# Fitting a nanobody to a YlxR domain

A surface that mixes greasy and charged side chains poses a chemical problem. Covering nonpolar groups releases water and favors association, but covering a polar group is costly unless it finds a new partner. The site considered here, on a YlxR domain-containing protein from Micrococcales, is such a mixture, and the binder is a nanobody (VHH). All structures and binding outcomes below come from computational prediction, not measurement.

Target sequence: MDGGDLRAGPVRTCVGCRRRDSQHLLVRVVRSSASSSRLQVDVRHHLPGRGAWLHPEPQCLHRALSRRAFDRAFRAPVDATDVESWIAQHVPGQHQARDDRQPESGSEH

Starting nanobody: QVQLQESGGGLVQPGGSLRLSCAASGSSSSIGVYGWYRQAPGKQRELVAAINLIGLTYYADSVKGRFTISRDNAKNTVYLQMNSLKPEDTAVYYCTARLSGTGKLYWGQGTQVTVSS

Backbone model:
């Protein structure tokens, strides 16, 4: 990241790519509840509890998963399935990550 | 090796509006963040607005409420709607694109916006 103007507000580190960025351009990932291993996306940055910051980009999510970055950030095994689904739903141009062993039907993006 | 082509700049009276466009080409990776910077004569370049893949935005305080950034991912294009223009908005406006994942940043050539009566 260049252009120091992106530091006009709070700056956070993406747990996927480890680059710093304005939190305006990041999503926050939190536990769904204090007792849950399940994670959710906190777009408005208002939910309570420990948070991890992530660029809403497939590559940053993939790096975070492969490096087990959420487990480290939350200091426990956690379930990022809902974060994966959220990125797939909200990032334009995403296709399903499903294995295509079935005959192609041509019905999906 | 992303190429950025800006358009829509020009001369406008105070209180007027312009819409800048910037089309990106030449990348197999998605653009994670589009930005608009501006540089007035004798001043440092400043970030005016930015928008990420899911539509989260940043605006400089000087343009909040007057400028709106948007992106059309199907066309690989970012826009800046500039309303209620002031002489202080006079500058060269540069489009930027930061690649998803790598964070590589590309710059357009700039388009002049002049707000004068």
């Amino acid at each position: 990241m260049d252009g120091g103007d992106l530091r006009a507000g709070p700056v956070r580190t993406c747990v996927g790519c480890r680059r710093r960025d304005s939190q305006h351009l990041l999503v926050r990932v939190v536990r769904s509840s204090a007792s849950s291993s399940r994670l959710q996306v906190d777009v408005r940055h208002h939910l309570p509890g420990r948070g991890a910051w992530l660029h809403p980009e497939p590559q940053c999510l993939h790096r975070a998963l492969s490096r087990r970055a959420f487990d480290r950030a939350f200091r426990a095994p956690v379930d990022a399935t809902d974060v994966e689904s959220w990125i797939a739903q909200h990032v334009p141009g995403q296709h399903q990550a499903r294995d295509d062993r079935q005959p192609e039907s041509g019905s999906e993006h | 090796q992303v190429q950025l082509q800006e358009s829509g700049g020009g001369l406008v009276q105070p209180g007027g509006s312009l819409r800048l466009s910037c089309a990106a080409s030449g990348s197999s990776s998605s653009i994670g963040v589009y930005g608009w910077y501006r540089q007035a004569p004798g001043k440092q370049r400043e970030l005016v607005a930015a928008i990420n893949l899911i539509g989260l935005t940043y605006y400089a305080d000087s343009v909040k409420g007057r400028f709106t950034i948007s992106r059309d991912n199907a066309k690989n294009t970012v826009y800046l709607q500039m309303n209620s223009l002031k002489p202080e908005d006079t500058a060269v406006y540069y489009c930027t694109a930061r690649l998803s994942g790598t964070g590589k940043l590309y710059w357009g050539q700039g388009t002049q916006v002049t707000v004068s009566s």

Residues are numbered sequentially along each chain, without an antibody numbering scheme. At the start, the nanobody's CDR2 loop lies against the target's Leu25, Pro56, Trp86 and Val91, while CDR3 meets its Asp21, Glu57 and Arg63. Each candidate is made from and compared with the parent, the best design so far.

## 1. I54V

The I54V variant, set against the starting design, is a stronger predicted binder. In CDR2, Ile54 sits against the target's Pro56, Trp86, His90 and Val91, and valine keeps all these partners with one carbon fewer. The contacts do not explain the gain, though the smaller side chain may fit more comfortably. This candidate becomes the parent.

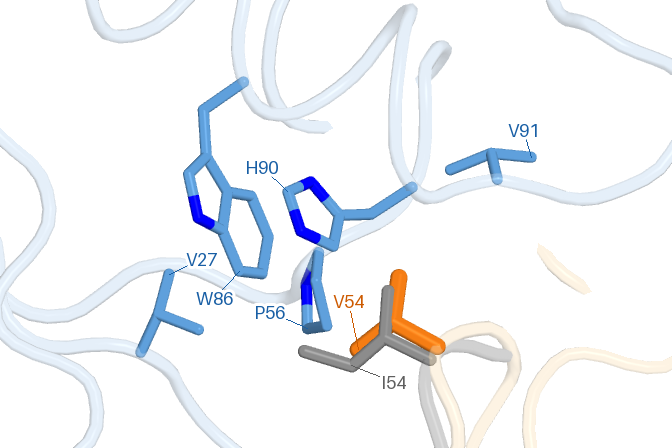
I54V with target Val27, Pro56, Trp86, His90 and Val91; close-ups show the old side chain in gray, the new one in orange and target residues in blue. Throughout, dashed lines are the polar contacts of just the one model drawn; the text counts only contacts that most of the models share.

## 2. L53I/V54T

The predicted effect of L53I/V54T is that binding gets much weaker. Ile53 keeps the target's Val91 but trades Glu57 for Pro92, and Thr54 loses the target's Trp86. Threonine resembles valine in shape but brings a hydroxyl into largely nonpolar surroundings. That is a plausible cost, although either CDR2 mutation could be responsible. Neither is kept.

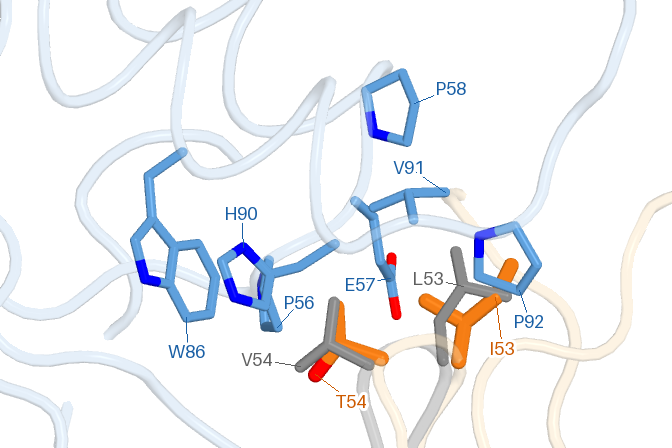
L53I/V54T with target residues including Pro56, Glu57, Trp86, Val91 and Pro92.

## 3. L53R/G101N/G103V

Our model suggests that L53R/G101N/G103V severely hinders recognition of the target. Leu53 rests on the target's Glu57 and Val91, whereas arginine only grazes Glu57 and Pro92 and forms no salt bridge. In CDR3, Asn101 keeps glycine's backbone hydrogen bond to target Arg19 but loses those to Glu57, Gln59 and Arg63, and Val103 has no lasting partner. With both loops disturbed and the pose shifted, no single cause stands out. The parent stays.

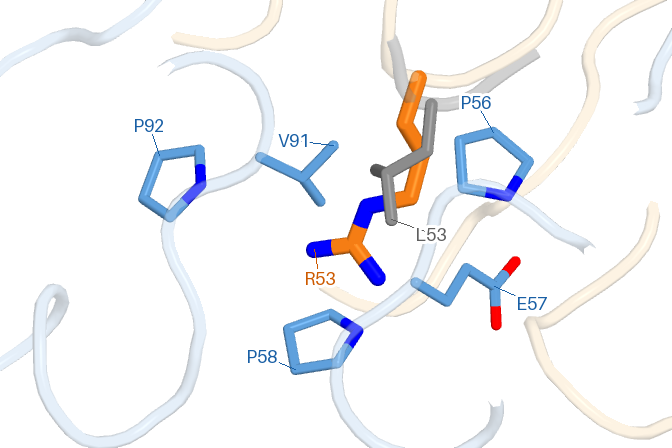
L53R with target Pro56, Glu57, Pro58, Val91 and Pro92.

## 4. V33I/L99E

Set against the parent, the V33I/L99E variant is predicted to bind more strongly. In CDR1, Ile33 keeps valine's contact with target Leu6 and also reaches Leu25. Position 99 in CDR3 has no consistent partner before or after. As the nanobody repositions, its Asn52 meets target Pro56 and its Gly101 loses the bond to Arg19. Added nonpolar packing is a reasonable explanation, but the mutations are not tested separately. Both carry forward.

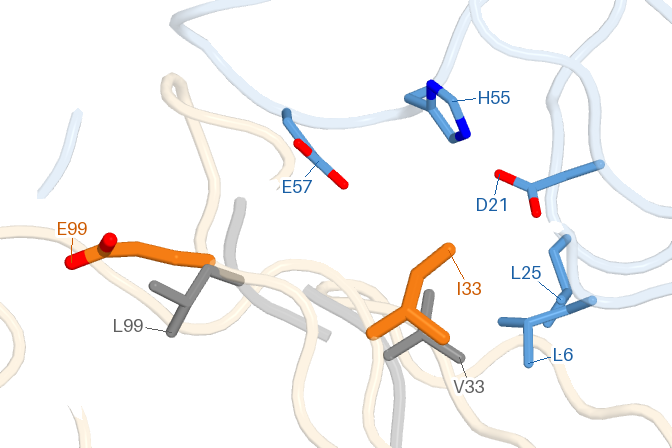
V33I/L99E with target Leu6, Asp21, Leu25, His55 and Glu57.

## 5. L53Y

The predicted effect of L53Y is weaker binding. Tyrosine preserves leucine's contacts with target Glu57 and Val91 and adds Pro58, so touching more of the target does not guarantee a better result. Perhaps the rigid ring suits this spot less well than leucine's shape does. Leu53 stays.

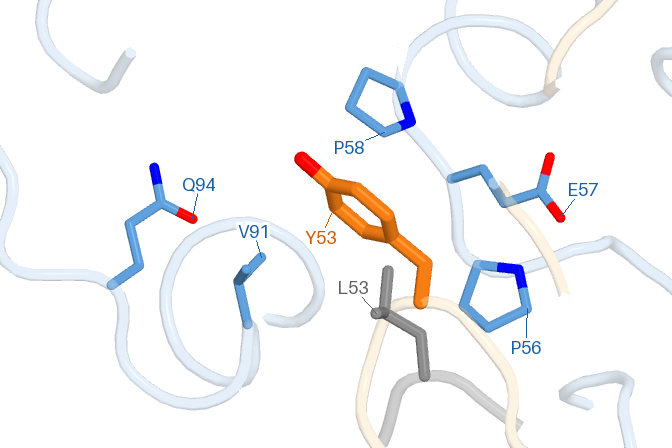
L53Y with target Pro56, Glu57, Pro58, Val91 and Gln94.

## 6. T102R

Our model suggests that T102R makes little difference to recognition. Both side chains at this CDR3 position merely brush the target's Arg19. Elsewhere, the nanobody's Asn52 and Leu53 gain packing on target Leu25 and Pro92, and its Arg98 gains a hydrogen bond to His55, while its Ser100 loses one to Glu57. These changes may offset each other. The mutation is dropped.

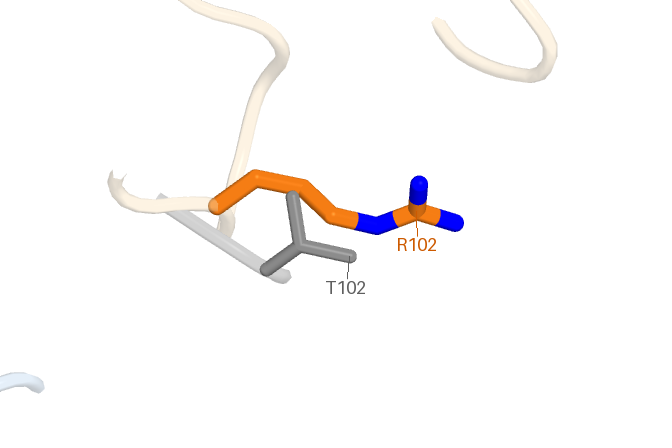
T102R, with no target residue near enough to be drawn.

## 7. L56G

The L56G variant is predicted to bind about as well as the parent. Removing this CDR2 side chain gives up packing on target Val43 and leaves only glancing contact with His24 and Leu25, while the nanobody's Asn52 settles against Leu25. The Val43 contact therefore seems dispensable, but removing it brings no advantage, and Leu56 remains.

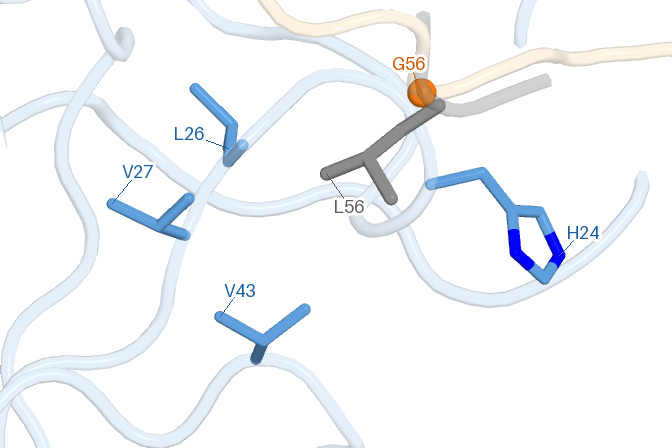
L56G with target His24, Leu26, Val27 and Val43.

## 8. S28T/G101L/T102S

The expected effect of S28T/G101L/T102S is that binding gets stronger. Gly101 offers only backbone hydrogen bonds to target Gln59 and Arg63. Leucine replaces these with packing against Cys17, Gln59, Cys60 and Arg63, and Ser102 gains a backbone hydrogen bond to target Arg19. Position 28 in CDR1 stays clear of the interface.

The pose also moves: the nanobody's Ile33 meets target Met1, and framework Tyr37 hydrogen-bonds to the Met1 backbone and Asp5. Filling the space beside the cysteines plausibly helps, but the credit belongs to the set, which becomes the parent.

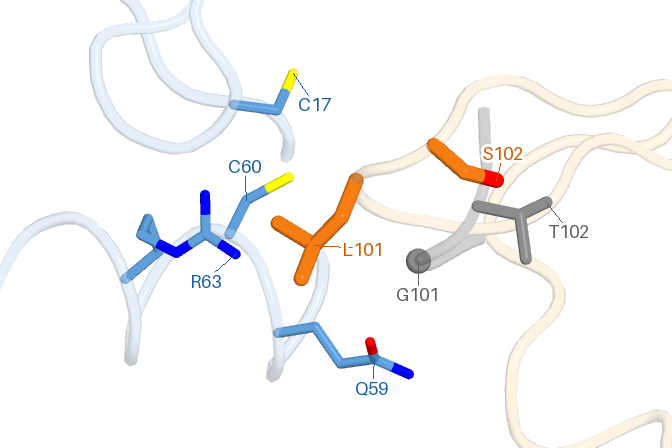
G101L/T102S with target Cys17, Gln59, Cys60 and Arg63.

## 9. L105I

Our model suggests that L105I leaves recognition essentially unchanged. Leu105 in CDR3 lies against target Met1, which isoleucine only skims, while the backbone of the nanobody's Leu101 gains a hydrogen bond to target Arg19. Close packing at position 105 appears to matter little, or its loss is compensated. The parent is retained.

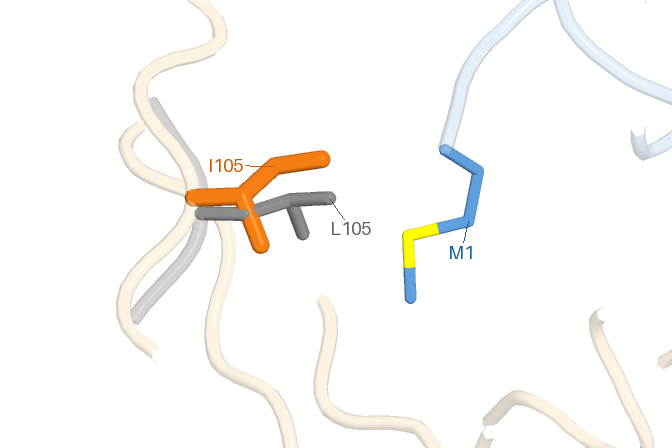
L105I with target Met1.

## 10. Y59R

The Y59R variant, set against the parent, is an equivalent binder by prediction. Tyr59 in CDR2 makes only marginal contact with target Ala8, and arginine finds no stable partner. Even a large chemical change can pass unnoticed at the fringe of an interface. It is not carried forward.

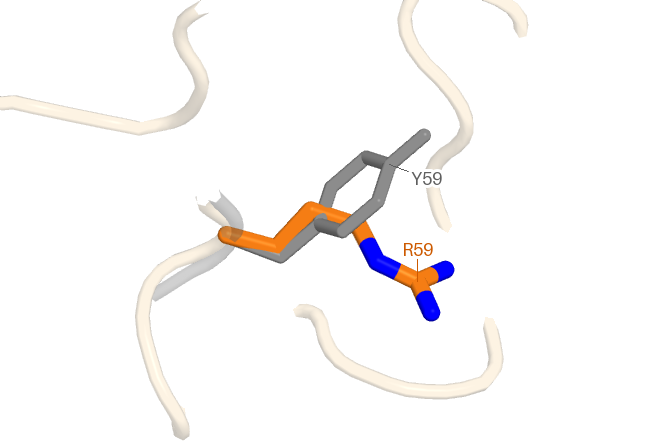
Y59R, with no target residue within drawing range.

## 11. S30G/G32Y

The computed effect of S30G/G32Y is weaker binding. In CDR1, Gly30 gives up a faint contact with target Gln59, while Tyr32 packs against His55 and Glu57. CDR3 gains backbone hydrogen bonds to target Arg19 and Arg63. However, the nanobody's Ile33 leaves target Leu25, and its Tyr37 and Arg98 lose their bonds to the Met1 backbone. These losses may outweigh the gains, and both mutations are discarded.

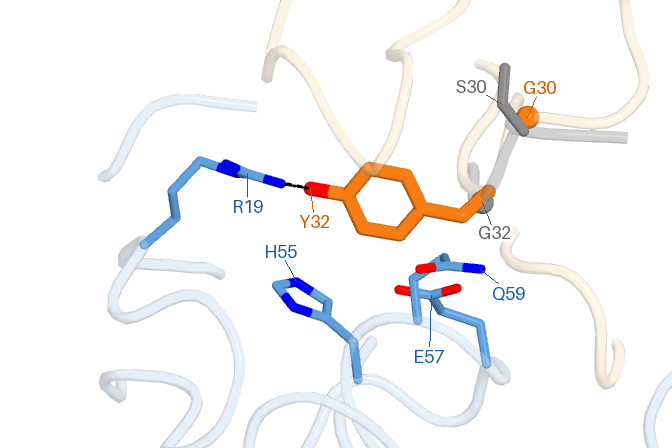
S30G/G32Y with target Arg19, His55, Glu57 and Gln59.

## 12. Y58D

Our model suggests that Y58D has no clear effect on recognition. Tyr58 in CDR2 spreads over target Leu6, Ala8, Ser22, His24 and Leu25 and hydrogen-bonds to the backbone of Arg7 and Ala8. Aspartate keeps His24 and Leu25, forms a salt bridge with Arg7 and hydrogen-bonds to Ser22. The nanobody's Ile33, Tyr37 and Leu47 also lose hold of target Met1. Charge pairing seems able to stand in for broad aromatic contact here, though Tyr58 stays.

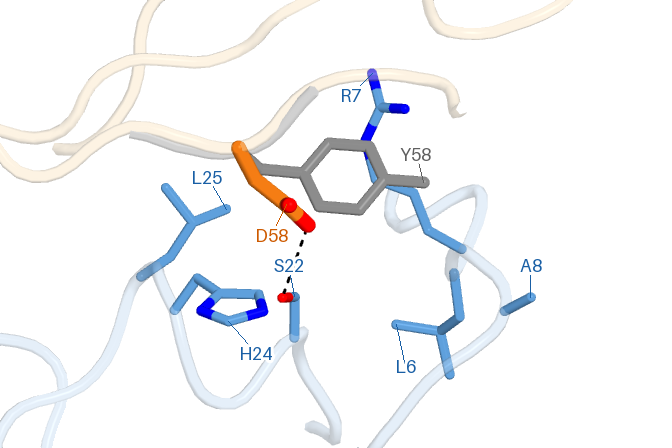
Y58D with target Leu6, Arg7, Ala8, Ser22, His24 and Leu25.

## 13. G32K/S100K

The G32K/S100K variant is predicted to bind far more weakly than the parent. Gly32 lies just within reach of target Glu57, and Ser100 hydrogen-bonds to that glutamate while resting on Gln59. Lysines might seem natural partners for an acid, but the model cannot place this variant reliably, so its contacts are unknown. Crowding or repulsion from the target's arginines is possible. The parent stands.

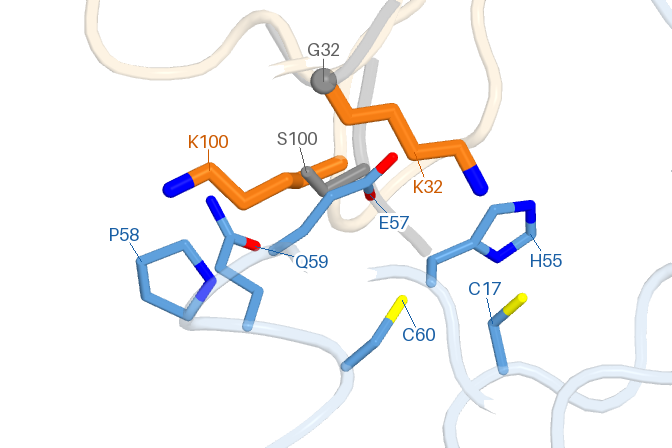
G32K/S100K laid onto the parent's pose, with target residues including His55, Glu57 and Gln59.

## 14. T96M/L101F

The predicted effect of T96M/L101F is that binding weakens. Position 96 in CDR3 exchanges one slight contact, target Met1, for another, Gly3. Phe101 keeps target Cys17, Gln59 and Arg63 but loses Cys60. The pose shifts, bringing new contacts with target Leu6 and Glu57 but separating the nanobody's Ile33 from Met1 and its Tyr37 from Met1 and Asp5. A flat ring may fit less well than leucine, although Met96 could contribute. Neither is kept.

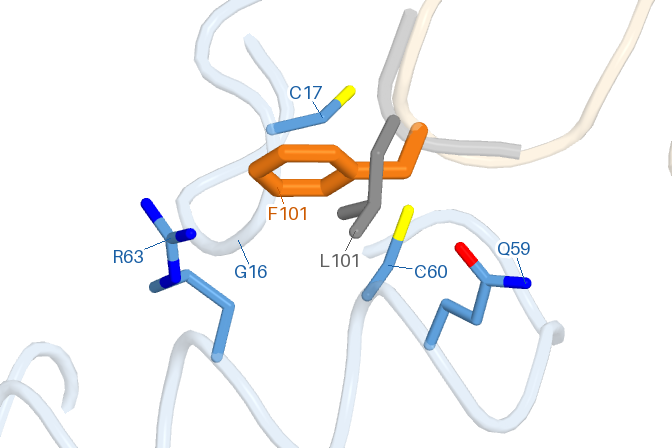
L101F with target Gly16, Cys17, Gln59, Cys60 and Arg63.

## 15. N52L/G103I

Our model suggests that N52L/G103I greatly impairs recognition. In the parent, Asn52 of CDR2 hydrogen-bonds to the backbone of target Leu25 and touches Pro56, while Gly103 is barely in contact with Arg19. The variant yields no trustworthy complex. Leucine's side chain cannot make that hydrogen bond, and replacing glycine may strain CDR3, so either change could be the cause. The parent is unchanged.

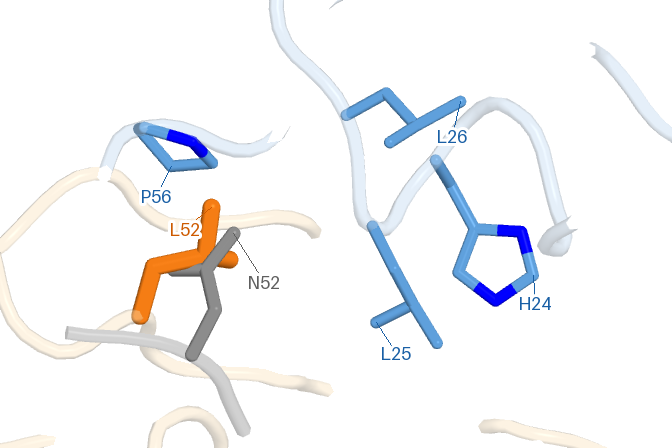
N52L with target His24, Leu25, Leu26 and Pro56.

## 16. I51D/S100V

Set against the parent, the I51D/S100V variant is a much weaker predicted binder. Val100 packs on target His55 and Glu57 but lacks serine's hydrogen bond to the glutamate. Position 51 only grazes target Leu25 either way, though isoleucine here usually faces the nanobody core, where a charge could unsettle CDR2. In the altered pose, Leu101 gains a backbone bond to target Arg19, but Ile33 and Tyr37 lose their contacts with target Met1, and Tyr37 its bond to Asp5. Both mutations are dropped.

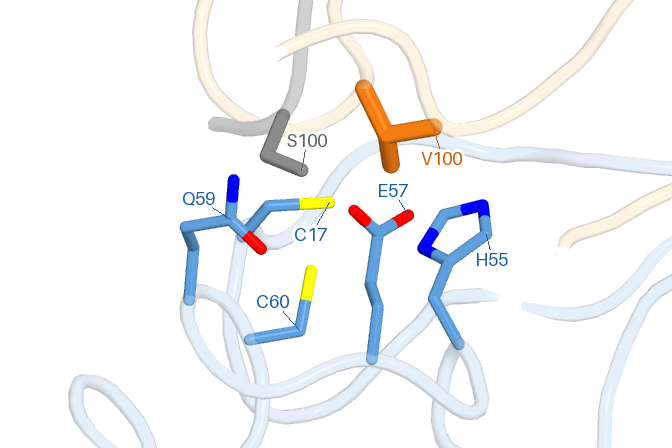
S100V with target Cys17, His55, Glu57, Gln59 and Cys60.

## 17. S102V

The expected effect of S102V is that binding gets neither stronger nor weaker. The hydrogen bond to target Arg19 comes from the nanobody's backbone, so valine preserves it. Elsewhere, framework Leu47 gains target Leu6 as Leu105 loses Met1. Together with T102R, this suggests that the side chain at 102 matters little. Ser102 stays.

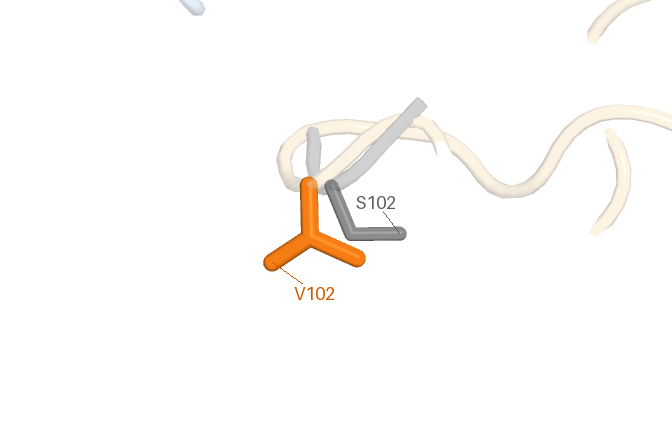
S102V, with no target residue close enough to appear.

## 18. N52E/Y58V

Our model suggests that N52E/Y58V strongly hinders recognition, and it finds no dependable placement for the variant. Glutamate lacks the amide donor with which Asn52 can bond to the backbone of target Leu25. Valine offers neither tyrosine's reach toward target Arg7 and Ala8 nor aspartate's charge. This second replacement of Asn52 again points to its importance, but neither replacement is tested alone. The parent is kept.

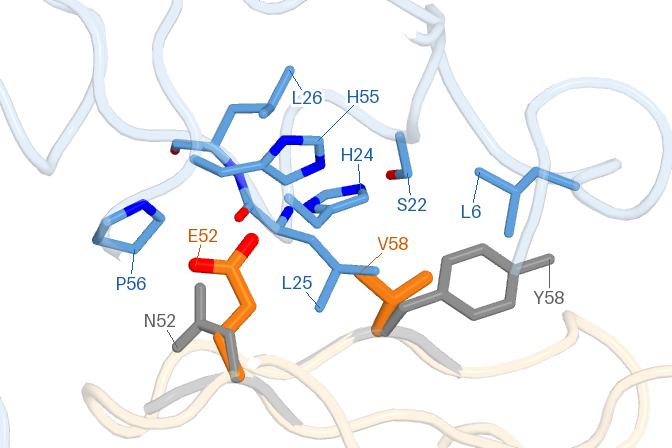
N52E/Y58V laid onto the parent's pose, with target residues including Leu6, Ser22, His24, Leu25 and Pro56.

## 19. L53A/T96R/L101Y

The L53A/T96R/L101Y variant is predicted to bind more weakly than the parent. Ala53 loses leucine's packing on target Glu57 and Val91. Arg96 forms a salt bridge with target Asp5, and Tyr101 hydrogen-bonds to Arg63 and, through its backbone, Arg19, but leaves Gln59 and Cys60. The nanobody's Ser100 gains contacts with target Glu57 and Gln59, while its Tyr37 and Leu105 lose Met1. The new polar bonds apparently do not repay the lost packing, and the set is discarded.

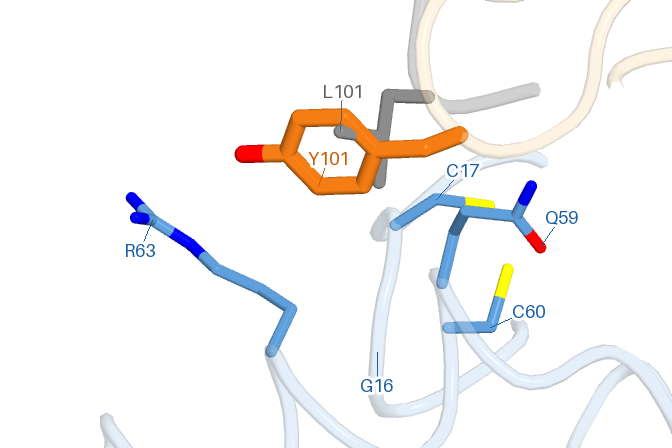
L101Y with target Gly16, Cys17, Gln59, Cys60 and Arg63.

## The resulting design

Candidate 8 is the best overall, carrying S28T/V33I/I54V/L99E/G101L/T102S. It is predicted to bind much more strongly than the starting nanobody, and its interface is modelled with confidence.

Final sequence: QVQLQESGGGLVQPGGSLRLSCAASGSTSSIGIYGWYRQAPGKQRELVAAINLVGLTYYADSVKGRFTISRDNAKNTVYLQMNSLKPEDTAVYYCTARESLSGKLYWGQGTQVTVSS

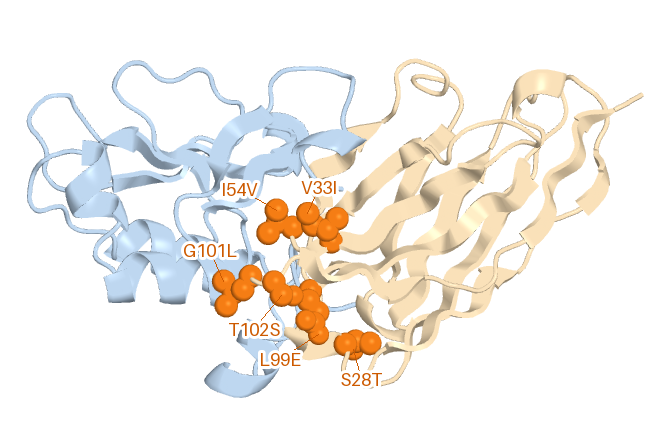
The final complex, with the target in pale blue, the nanobody in pale orange and side chains that differ from the start as orange spheres.

## What this target wants

The predictions favor modest aliphatic side chains at the nanobody's main packing positions: valine at 54 against target Pro56, Trp86, His90 and Val91, leucine at 53 against Glu57 and Val91, isoleucine at 33 against Met1 and Leu25, and leucine at 101 beside Cys17 and Cys60. The evidence is most direct for 53 and 54, since the changes at 33 and 101 come with other mutations.

Around this packing, the favored design keeps well-placed polar groups. Its Asn52 bonds to the backbone of target Leu25, Ser100 to Glu57, Arg98 to Asp21 and His55, and Tyr37 to Met1 and Asp5. Position 58 accepts either tyrosine or aspartate near target Arg7, and positions 56, 59, 102 and 105 tolerate the substitutions tried.

The predictions argue against aromatic rings at 53 and, with less certainty because other mutations accompany them, against rings at 101, threonine at 54, bulk at 32, charge at 51 and replacement of Asn52, Ser100 or Gly103. On this surface, they favor a side chain that fits without displacing its neighbors over one that simply adds contacts.